# Mutating a minibinder against a flavodoxin related protein

The target was a flavodoxin related protein from Methanobacteriales.

Target sequence: MKTLIVYYSRTGVTKGIAEEISHSLDCDIEEILDKENRSGIIGYIKSGYETVRNKVSEIEPPKNDLSNYELLIIGTPVWAGKMAVPVKTYIEQNRDKIPNLACFCTCGGTGIDGTLNGIAESAQVTPLASFGLKAPELKNGSYSSTIEKFIENIS

Starting binder sequence: QFDFDKLDPDEQRFLRRAARLFKRMRKAGAPLDKDFVRKFFKGLKLPIDEDNLEEALEQFKESGSELENI

In silico complex, binder last:
């Protein structure tokens, strides 16, 4: 399947996982570029508030047209047990074009299942595969088998 | 710098609440530490994971004065 990875990453953690999947699949990859100022403690507090209120925001227009792809892989950090606001915005803006779906998330502690379920619900597509990684796995790098199983399930 | 006046009214009200809480905790002598972050986010009814406390604390130390300006 012709595949596009679309992800948002505030601190680079989600980006690292997205890049590893992209290299393994040799597929196209795109970062969601956030127009909102999320810097500093006000940005941090605002992001938390918007997430709990299920808001959307402004993002740069996508560079890749989803209609050219057979599989979309969405990557997000977990914010307050949900997908990051820029990811929610991307899905809502492109819902009618979403092909087959797979998704992943990265979290500091909790909220993987709620986030993955929220992505599926927002996209209105049942994912072929999904996974989440927690901080211990991310810090010690013990996620290669998880990514391998994910790739097997979408191949 | 945030353009506070361009935020929608409910975000403005929430950030004013956050600023008032920050100022009260600081006036009461609360030091800027991880316990401060836990109490601050709990007071706003926002979740904060233990693994994210250090990052949030660094944001308070670097830019907490922004809350004084609200």
């Amino acid at each position: 399947m012709k595949t596009l990875i679309v992800y948002y990453s505030r601190t680079g953690v989600t980006k690292g996982i997205a890049e590893e999947i992209s290299h393994s699949l040799d597929c196209d990859i795109e970062e969601i570029l956030d127009k909102e100022n999320r810097s500093g403690i006000i940005g941090y507090i605002k992001s938390g508030y918007e997430t709990v209120r299920n808001k959307v925001s402004e993002i740069e227009p996508p560079k890749n047209d989803l209609s050219n792809y057979e599989l979309l892989i969405i990557g997000t950090p977990v914010w307050a047990g949900k997908m990051a606001v820029p990811v929610k915005t991307y899905i809502e803006q492109n819902r009618d074009k979403i092909p087959n779906l797979a998704c992943f998330c990265t979290c500091g502690g909790t909220g993987i299942d709620g986030t993955l379920n929220g992505i599926a619900e927002s996209a209105q597509v049942t994912p072929l595969a999904s996974f989440g990684l927690k901080a211990p796995e991310l810090k010690n790098g013990s996620y290669s088998s998880t990514i391998e199983k994910f790739i097997e399930n979408i191949s | 710098q945030f353009d506070f006046d361009k935020l929608d009214p409910d975000e403005q009200r929430f950030l004013r609440r956050a600023a008032r809480l920050f100022k009260r905790m600081r006036k009461a002598g609360a030091p800027l530490d991880k316990d401060f972050v836990r109490k601050f986010f709990k007071g706003l009814k926002l979740p904060i994971d233990e693994d994210n406390l250090e990052e949030a604390l660094e944001q308070f130390k670097e830019s907490g004065s922004e809350l004084e300006n609200i």

All structures and binding outcomes described here were computed, and none was measured.

## The face around the target's Ile41 and Ile45

The first step, L44Y, changed a leucine in the binder's second helix that only grazed the target's Ile45. Compared with the starting design, the mutation was predicted to reduce affinity and was dropped. Tyr44 made no lasting contact with the target, so its larger, more polar side chain may have fitted poorly beside this hydrophobic patch.

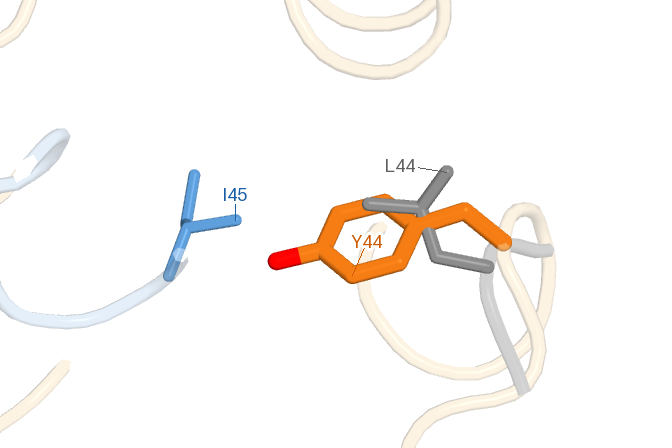
L44Y beside the target's Ile45, with the old side chain in gray, the new one in orange and the target residue in blue. The close-ups each come from a single predicted structure, whose polar contacts are dashed; the discussion ignores those that don't recur across predictions.

S63T altered a serine in the binder's third helix that hydrogen-bonded to the backbone of the target's Ile41. Taken on its own, it appeared neutral for predicted binding, and serine stayed. Thr63 kept the bond, presumably through the hydroxyl both residues share, and added a contact with the target's Gly40 to no evident benefit.

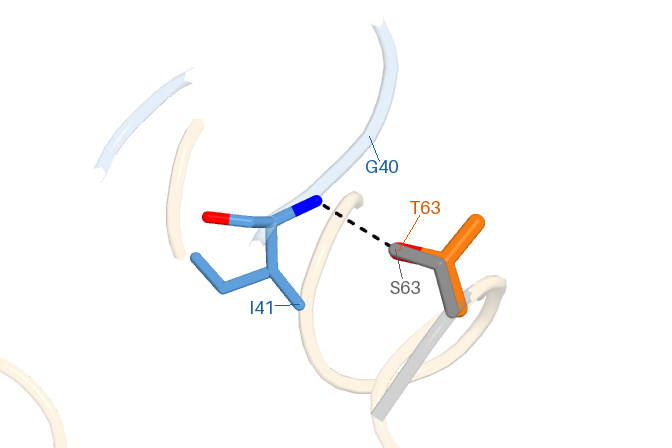
S63T with the target's Gly40 and Ile41.

F60L shrank a third-helix side chain that rested against the target's Ile41. In the model, it left the binder no better or worse at binding, and it was not kept. Leu60 still met Ile41, suggesting that an aromatic ring was unnecessary. Nearby, the target's Ile45 lost the binder's Phe14, Ala18 and Phe40 as partners but gained Phe41 and Leu46.

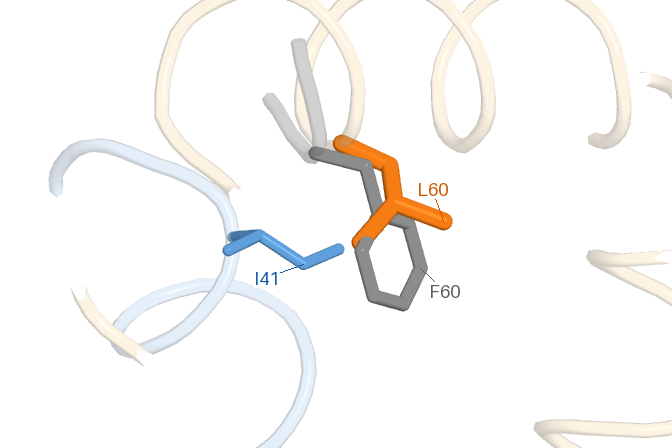
F60L with the target's Ile41.

F60W enlarged the same neighbor of Ile41. My guess from the prediction was that it weakened binding, so phenylalanine stayed. Trp60 still touched Ile41, but the binder's Glu55 and Gln59 lost contact with the target's Tyr44 and Ile41, respectively. The bulky indole may have nudged the third helix out of place.

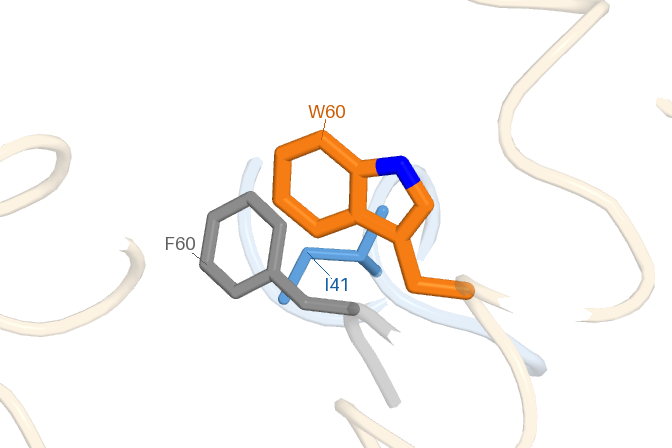
F60W with the target's Ile41.

## Polar side chains around the hydrophobic patch

D49N removed the charge from a binder loop residue that lightly brushed the target's Gly109 and Thr110. Against the best design so far, still the starting one, it was predicted to preserve affinity and was not adopted. Asn49 settled against Gly109, and the charge seemed to matter little in this setting.

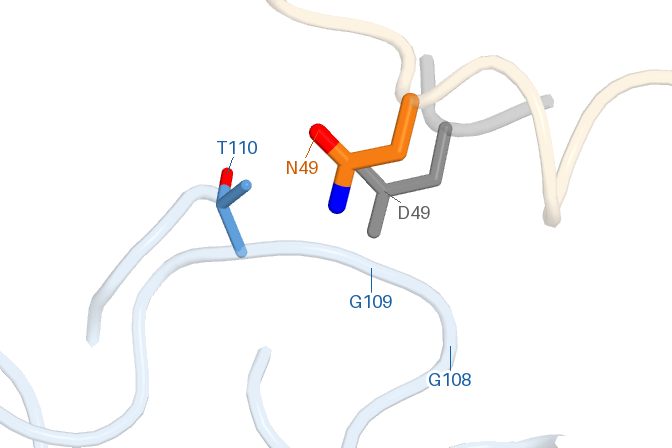
D49N with the target's Gly108, Gly109 and Thr110.

The next step was E11D/S63N. In the binder's first helix, Glu11 had touched the target's Lys46, Tyr49 and like-charged Glu50, while Ser63 had bonded to the Ile41 backbone. Taken as a pair, the mutations appeared binding-neutral in the model, and neither was kept.

Asp11 formed a salt bridge with the target's Lys55 but remained near Glu50. Asn63 lay against the target's Gly40 and Ile41 without the hydrogen bond, while the binder's Glu66 gained bonds to the backbone of Ile41 and Ile42. Gains and losses may have canceled.

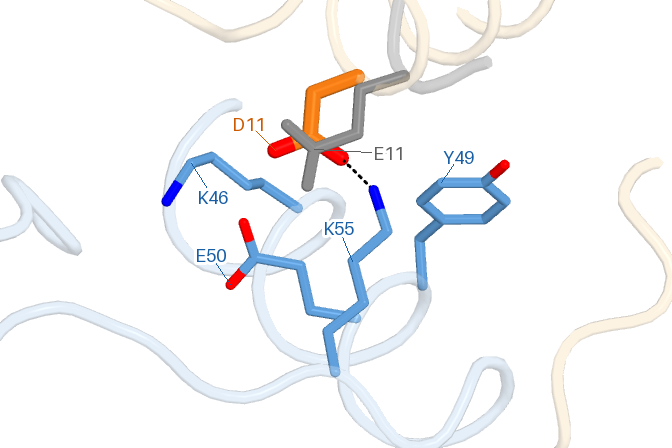
E11D with the target's Lys46, Tyr49, Glu50 and Lys55.

Q59L replaced a third-helix glutamine that lay against the target's Gly40 and Ile41 and hydrogen-bonded to the Gly40 backbone. In the model, it left the binder better at binding, and this became the best design so far. Leu59 gave up the bond but kept both neighbors and reached the target's Tyr44, while the binder's Leu67 gained contact with Ile42. Covering this nonpolar surface was probably worth more than a hydrogen bond that water could also supply.

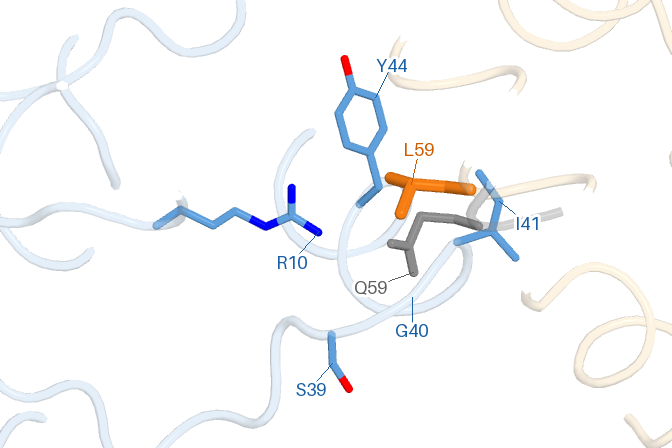
Q59L with the target's Arg10, Ser39, Gly40, Ile41 and Tyr44.

## The binder's N-terminus and the target's Asn37

With Q59L in place, F2Y added a hydroxyl to a ring that touched the target's Asn37, Ile42 and Lys46. My reading of the prediction was that binding was unchanged, and Phe2 stayed. Tyr2 held no stable contact with the target, which hinted that this terminal position contributed little.

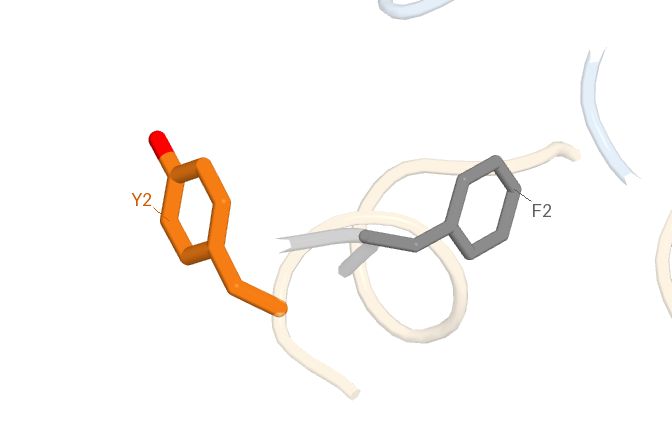
F2Y, with the old binder laid onto the new pose and no target residue close enough to draw.

F2Y/S63T changed that same ring together with the serine bonded to the target's Ile41 backbone. Relative to the best design so far, the pair was predicted to preserve affinity and was set aside. This time Tyr2 touched the target's Asn37 and Ile42 and bonded to the Asn37 backbone, while Thr63 again kept the serine's bond. Combining these conservative mutations revealed no apparent cooperation.

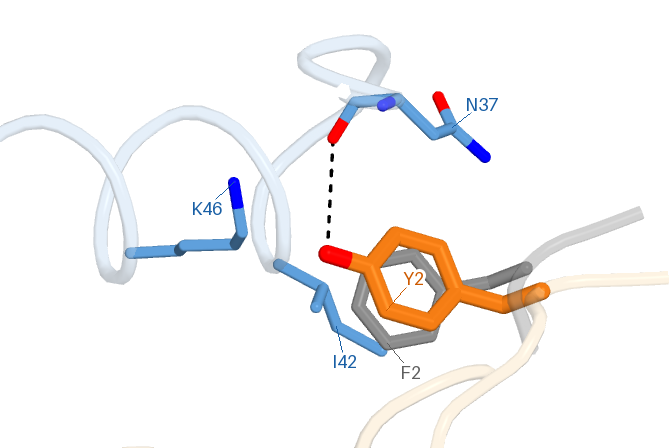
F2Y with the target's Asn37, Ile42 and Lys46.

F2Y/N52Q paired the tyrosine with a change to a third-helix asparagine that skimmed the target's Tyr44 and Gly108. Taken together, the mutations appeared neutral for computed binding and were not retained. Tyr2 bonded to the target backbone at Asn37, Ser39 and Gly43. Gln52 only grazed Tyr44, and the binder's Ile48 lost contact with that residue. Hydrogen bonds at the edge of an interface often just replace bonds to water, which may explain the lack of gain.

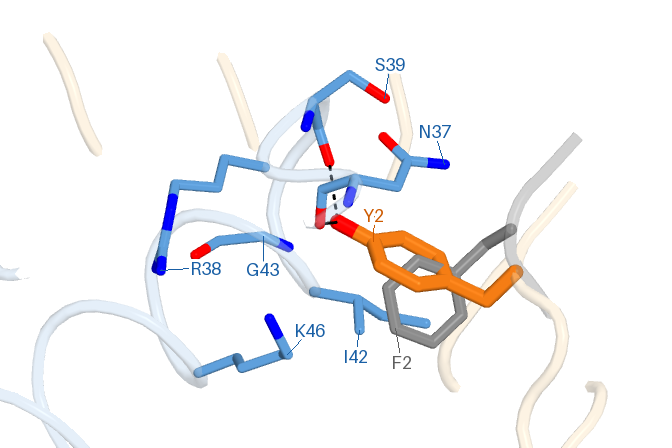
F2Y with the target's Asn37, Arg38, Ser39, Ile42, Gly43 and Lys46.

## The target's loops at Ala80 and Gly108

P47I replaced a proline, in the loop between the binder's second and third helices, that sat against the target's Ala80. In the model, it left the binder far worse at binding and was rejected. The variant could not be placed reliably on the target, so its contacts were unknown. Proline restricts the backbone and may have held this loop in a shape that isoleucine could not maintain.

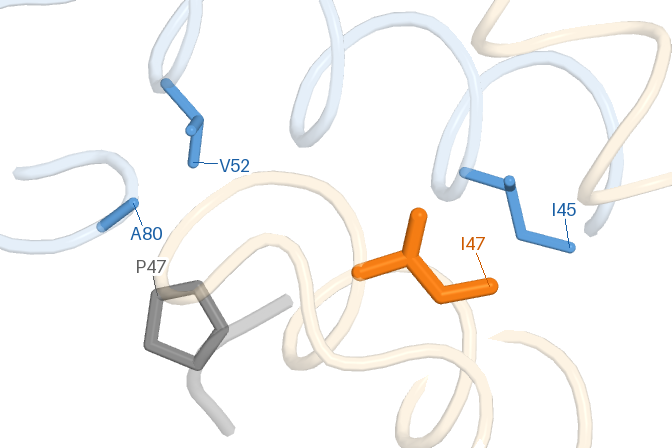
P47I, with the variant laid onto the earlier design's pose beside the target's Ile45, Val52 and Ala80.

D51Y changed a third-helix aspartate whose contact was the target's Gly108. My guess from the model was that it strengthened binding, and it joined Q59L in the best design so far. Tyr51 spread across the target's Gly108, Gly109, Ala135 and Pro136, while the binder's Asp49 gained contact with Gly108 and a bond to the Gly109 backbone. Glycines leave the backbone accessible, and alanine and proline are nonpolar, so a flat ring probably suited this surface better than a short, charged group.

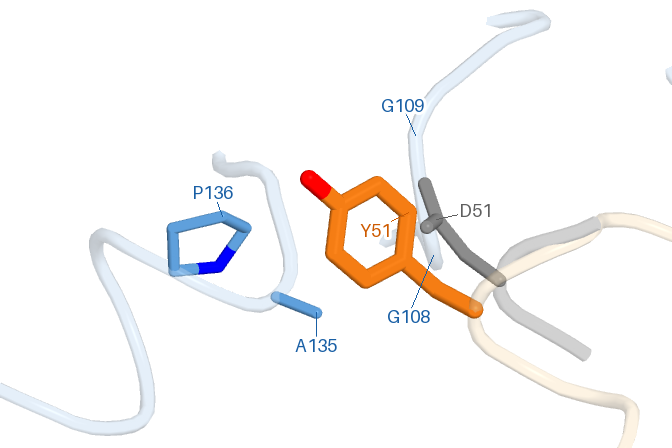
D51Y with the target's Gly108, Gly109, Ala135 and Pro136.

## Along the target from Asn37 to Lys55

F2Y was then tried on the Q59L/D51Y design, where Phe2 still touched the target's Asn37, Ile42 and Lys46. Compared with that design, it was predicted to leave affinity intact, and it was not taken up. Tyr2 found no persistent partner, again suggesting that this ring's contacts were dispensable.

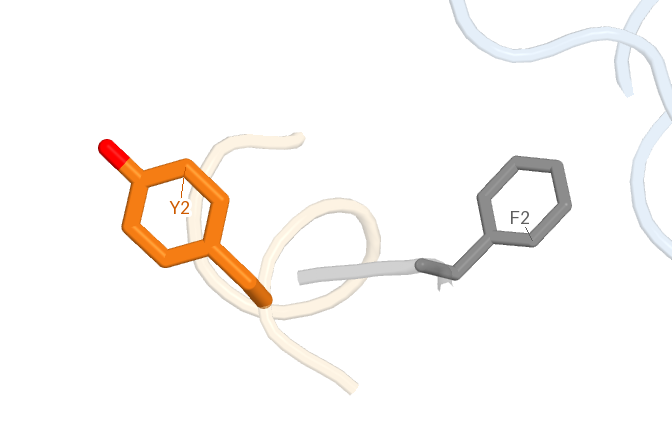
F2Y, with the old binder laid onto the new pose and no target residue near enough to show.

D10E/N69D lengthened a first-helix aspartate that hydrogen-bonded to the target's Tyr49 and formed a salt bridge with Lys55. It also put a charge at a third-helix position with no regular target contact. Taken as a pair, the mutations appeared to disfavor binding in the model and were discarded.

Glu10 kept the Tyr49 bond but switched its salt bridge to the target's Arg53, and the binder's Glu11 lost its own bridge to Lys55. Asp69 stayed out of contact. Disrupted pairing with Lys55 was a plausible cause, although neither mutation was tested alone.

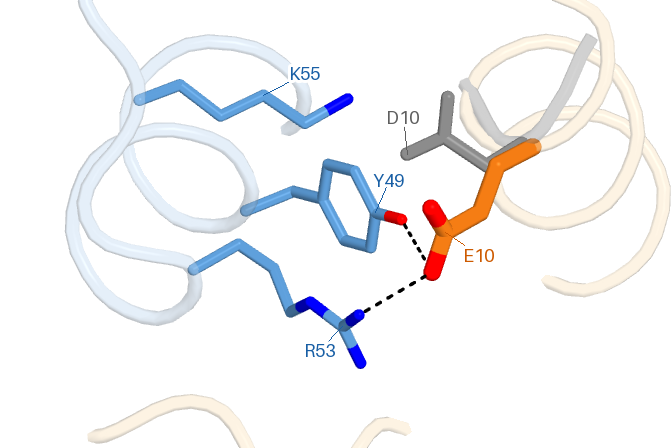
D10E with the target's Tyr49, Arg53 and Lys55.

F2D/L15W replaced both the ring beside the target's Asn37, Ile42 and Lys46 and a first-helix leucine resting on its Ile42 and Ile45. In the model, the pair left the binder worse at binding and was dropped. Asp2 had no stable contact. Trp15 kept the leucine's partners and reached Lys46, but the binder's Leu7 lost Lys46, and its Asp10 lost Tyr49 and Lys55. Tryptophan may have crowded the first helix, though the new charge at position 2 could also have been responsible.

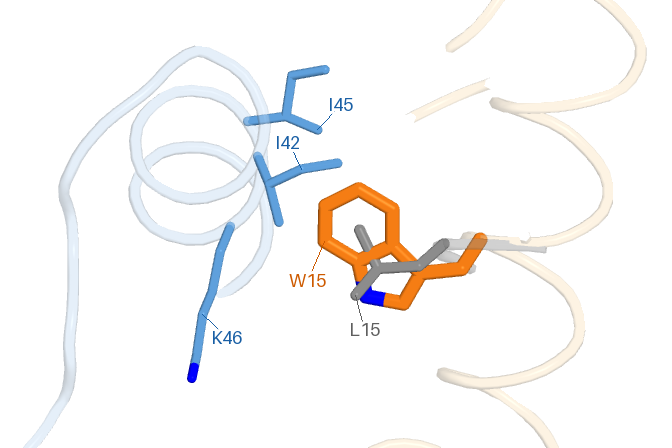
L15W with the target's Ile42, Ile45 and Lys46.

F40E/E55D changed a second-helix phenylalanine that leaned on the target's Ile45 and a third-helix glutamate in marginal contact with the target's Arg10, Thr11 and Tyr44. My reading of the prediction was that binding weakened greatly, and the pair was rejected. No dependable bound arrangement emerged. Placing a charge against hydrophobic Ile45 seemed the likelier cause, since burying a carboxylate is costly, but an effect of E55D could not be excluded.

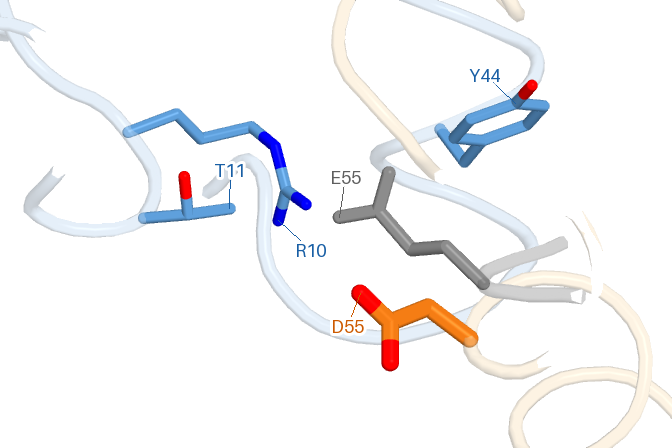
E55D with the target's Arg10, Thr11 and Tyr44.

## Binder loops bordering the interface

F4I/K45P changed two binder loop residues, neither in sustained contact with the target. Compared with the best design so far, the pair was predicted to enhance affinity, and both mutations were kept. Ile4 and Pro45 likewise made no lasting contact, although the binder's Asp10, Glu11 and Leu15 gained packing against the target's Tyr49, Lys55 and Lys46, respectively. Direct contacts at the mutated sites did not explain the result. Proline may have stiffened its loop, but neither mutation could be credited separately.

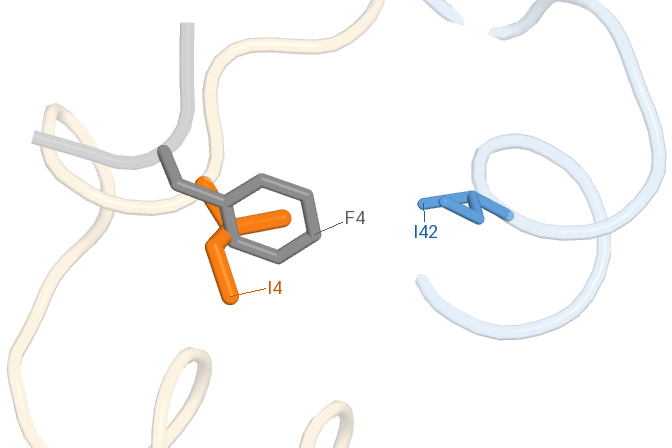
F4I with the target's Ile42.

## The whole interface

The overall best design carried F4I/K45P/D51Y/Q59L. It was predicted to bind far better than the starting design, and its interface was modeled with confidence.

Final binder sequence: QFDIDKLDPDEQRFLRRAARLFKRMRKAGAPLDKDFVRKFFKGLPLPIDEYNLEEALELFKESGSELENI

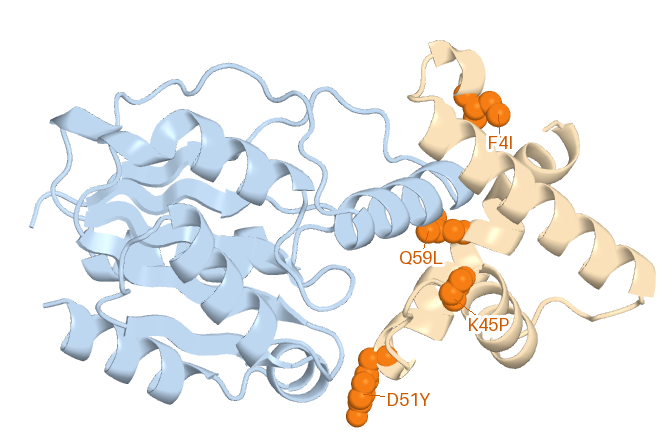
The final complex, with the target in pale blue, the binder in pale orange and the side chains that differ from the start as orange spheres.

The predictions favored a hydrophobic face over the target's Ile41, Ile42, Tyr44 and Ile45, supplied largely by the binder's Phe14, Leu15, Phe40, Phe41, Leu46, Ile48, Leu59, Phe60 and Leu67. Leucine was preferred to glutamine at position 59, and either phenylalanine or leucine served at 60. At 51, a tyrosine spanning the target's Gly108, Gly109, Ala135 and Pro136 was preferred to aspartate. The predictions also favored keeping Pro47 and adding Ile4 and Pro45 together.

Around that face, the favored design used polar side chains: Asp8 and Asp10 paired with the target's Lys55, Asp49 bonded to its Gly109 and Thr110, and Ser63, where threonine also served, bonded to its Ile41 backbone. Extra hydrogen bonds from position 2 brought no predicted gain.

The predictions argued against tyrosine at binder position 44, tryptophan at 60 and especially isoleucine at 47. They also disfavored F40E/E55D, F2D/L15W and D10E/N69D, though only as pairs. Overall, they favored covering the target's nonpolar surface with side chains that fitted it, without crowding it or placing a charge against it.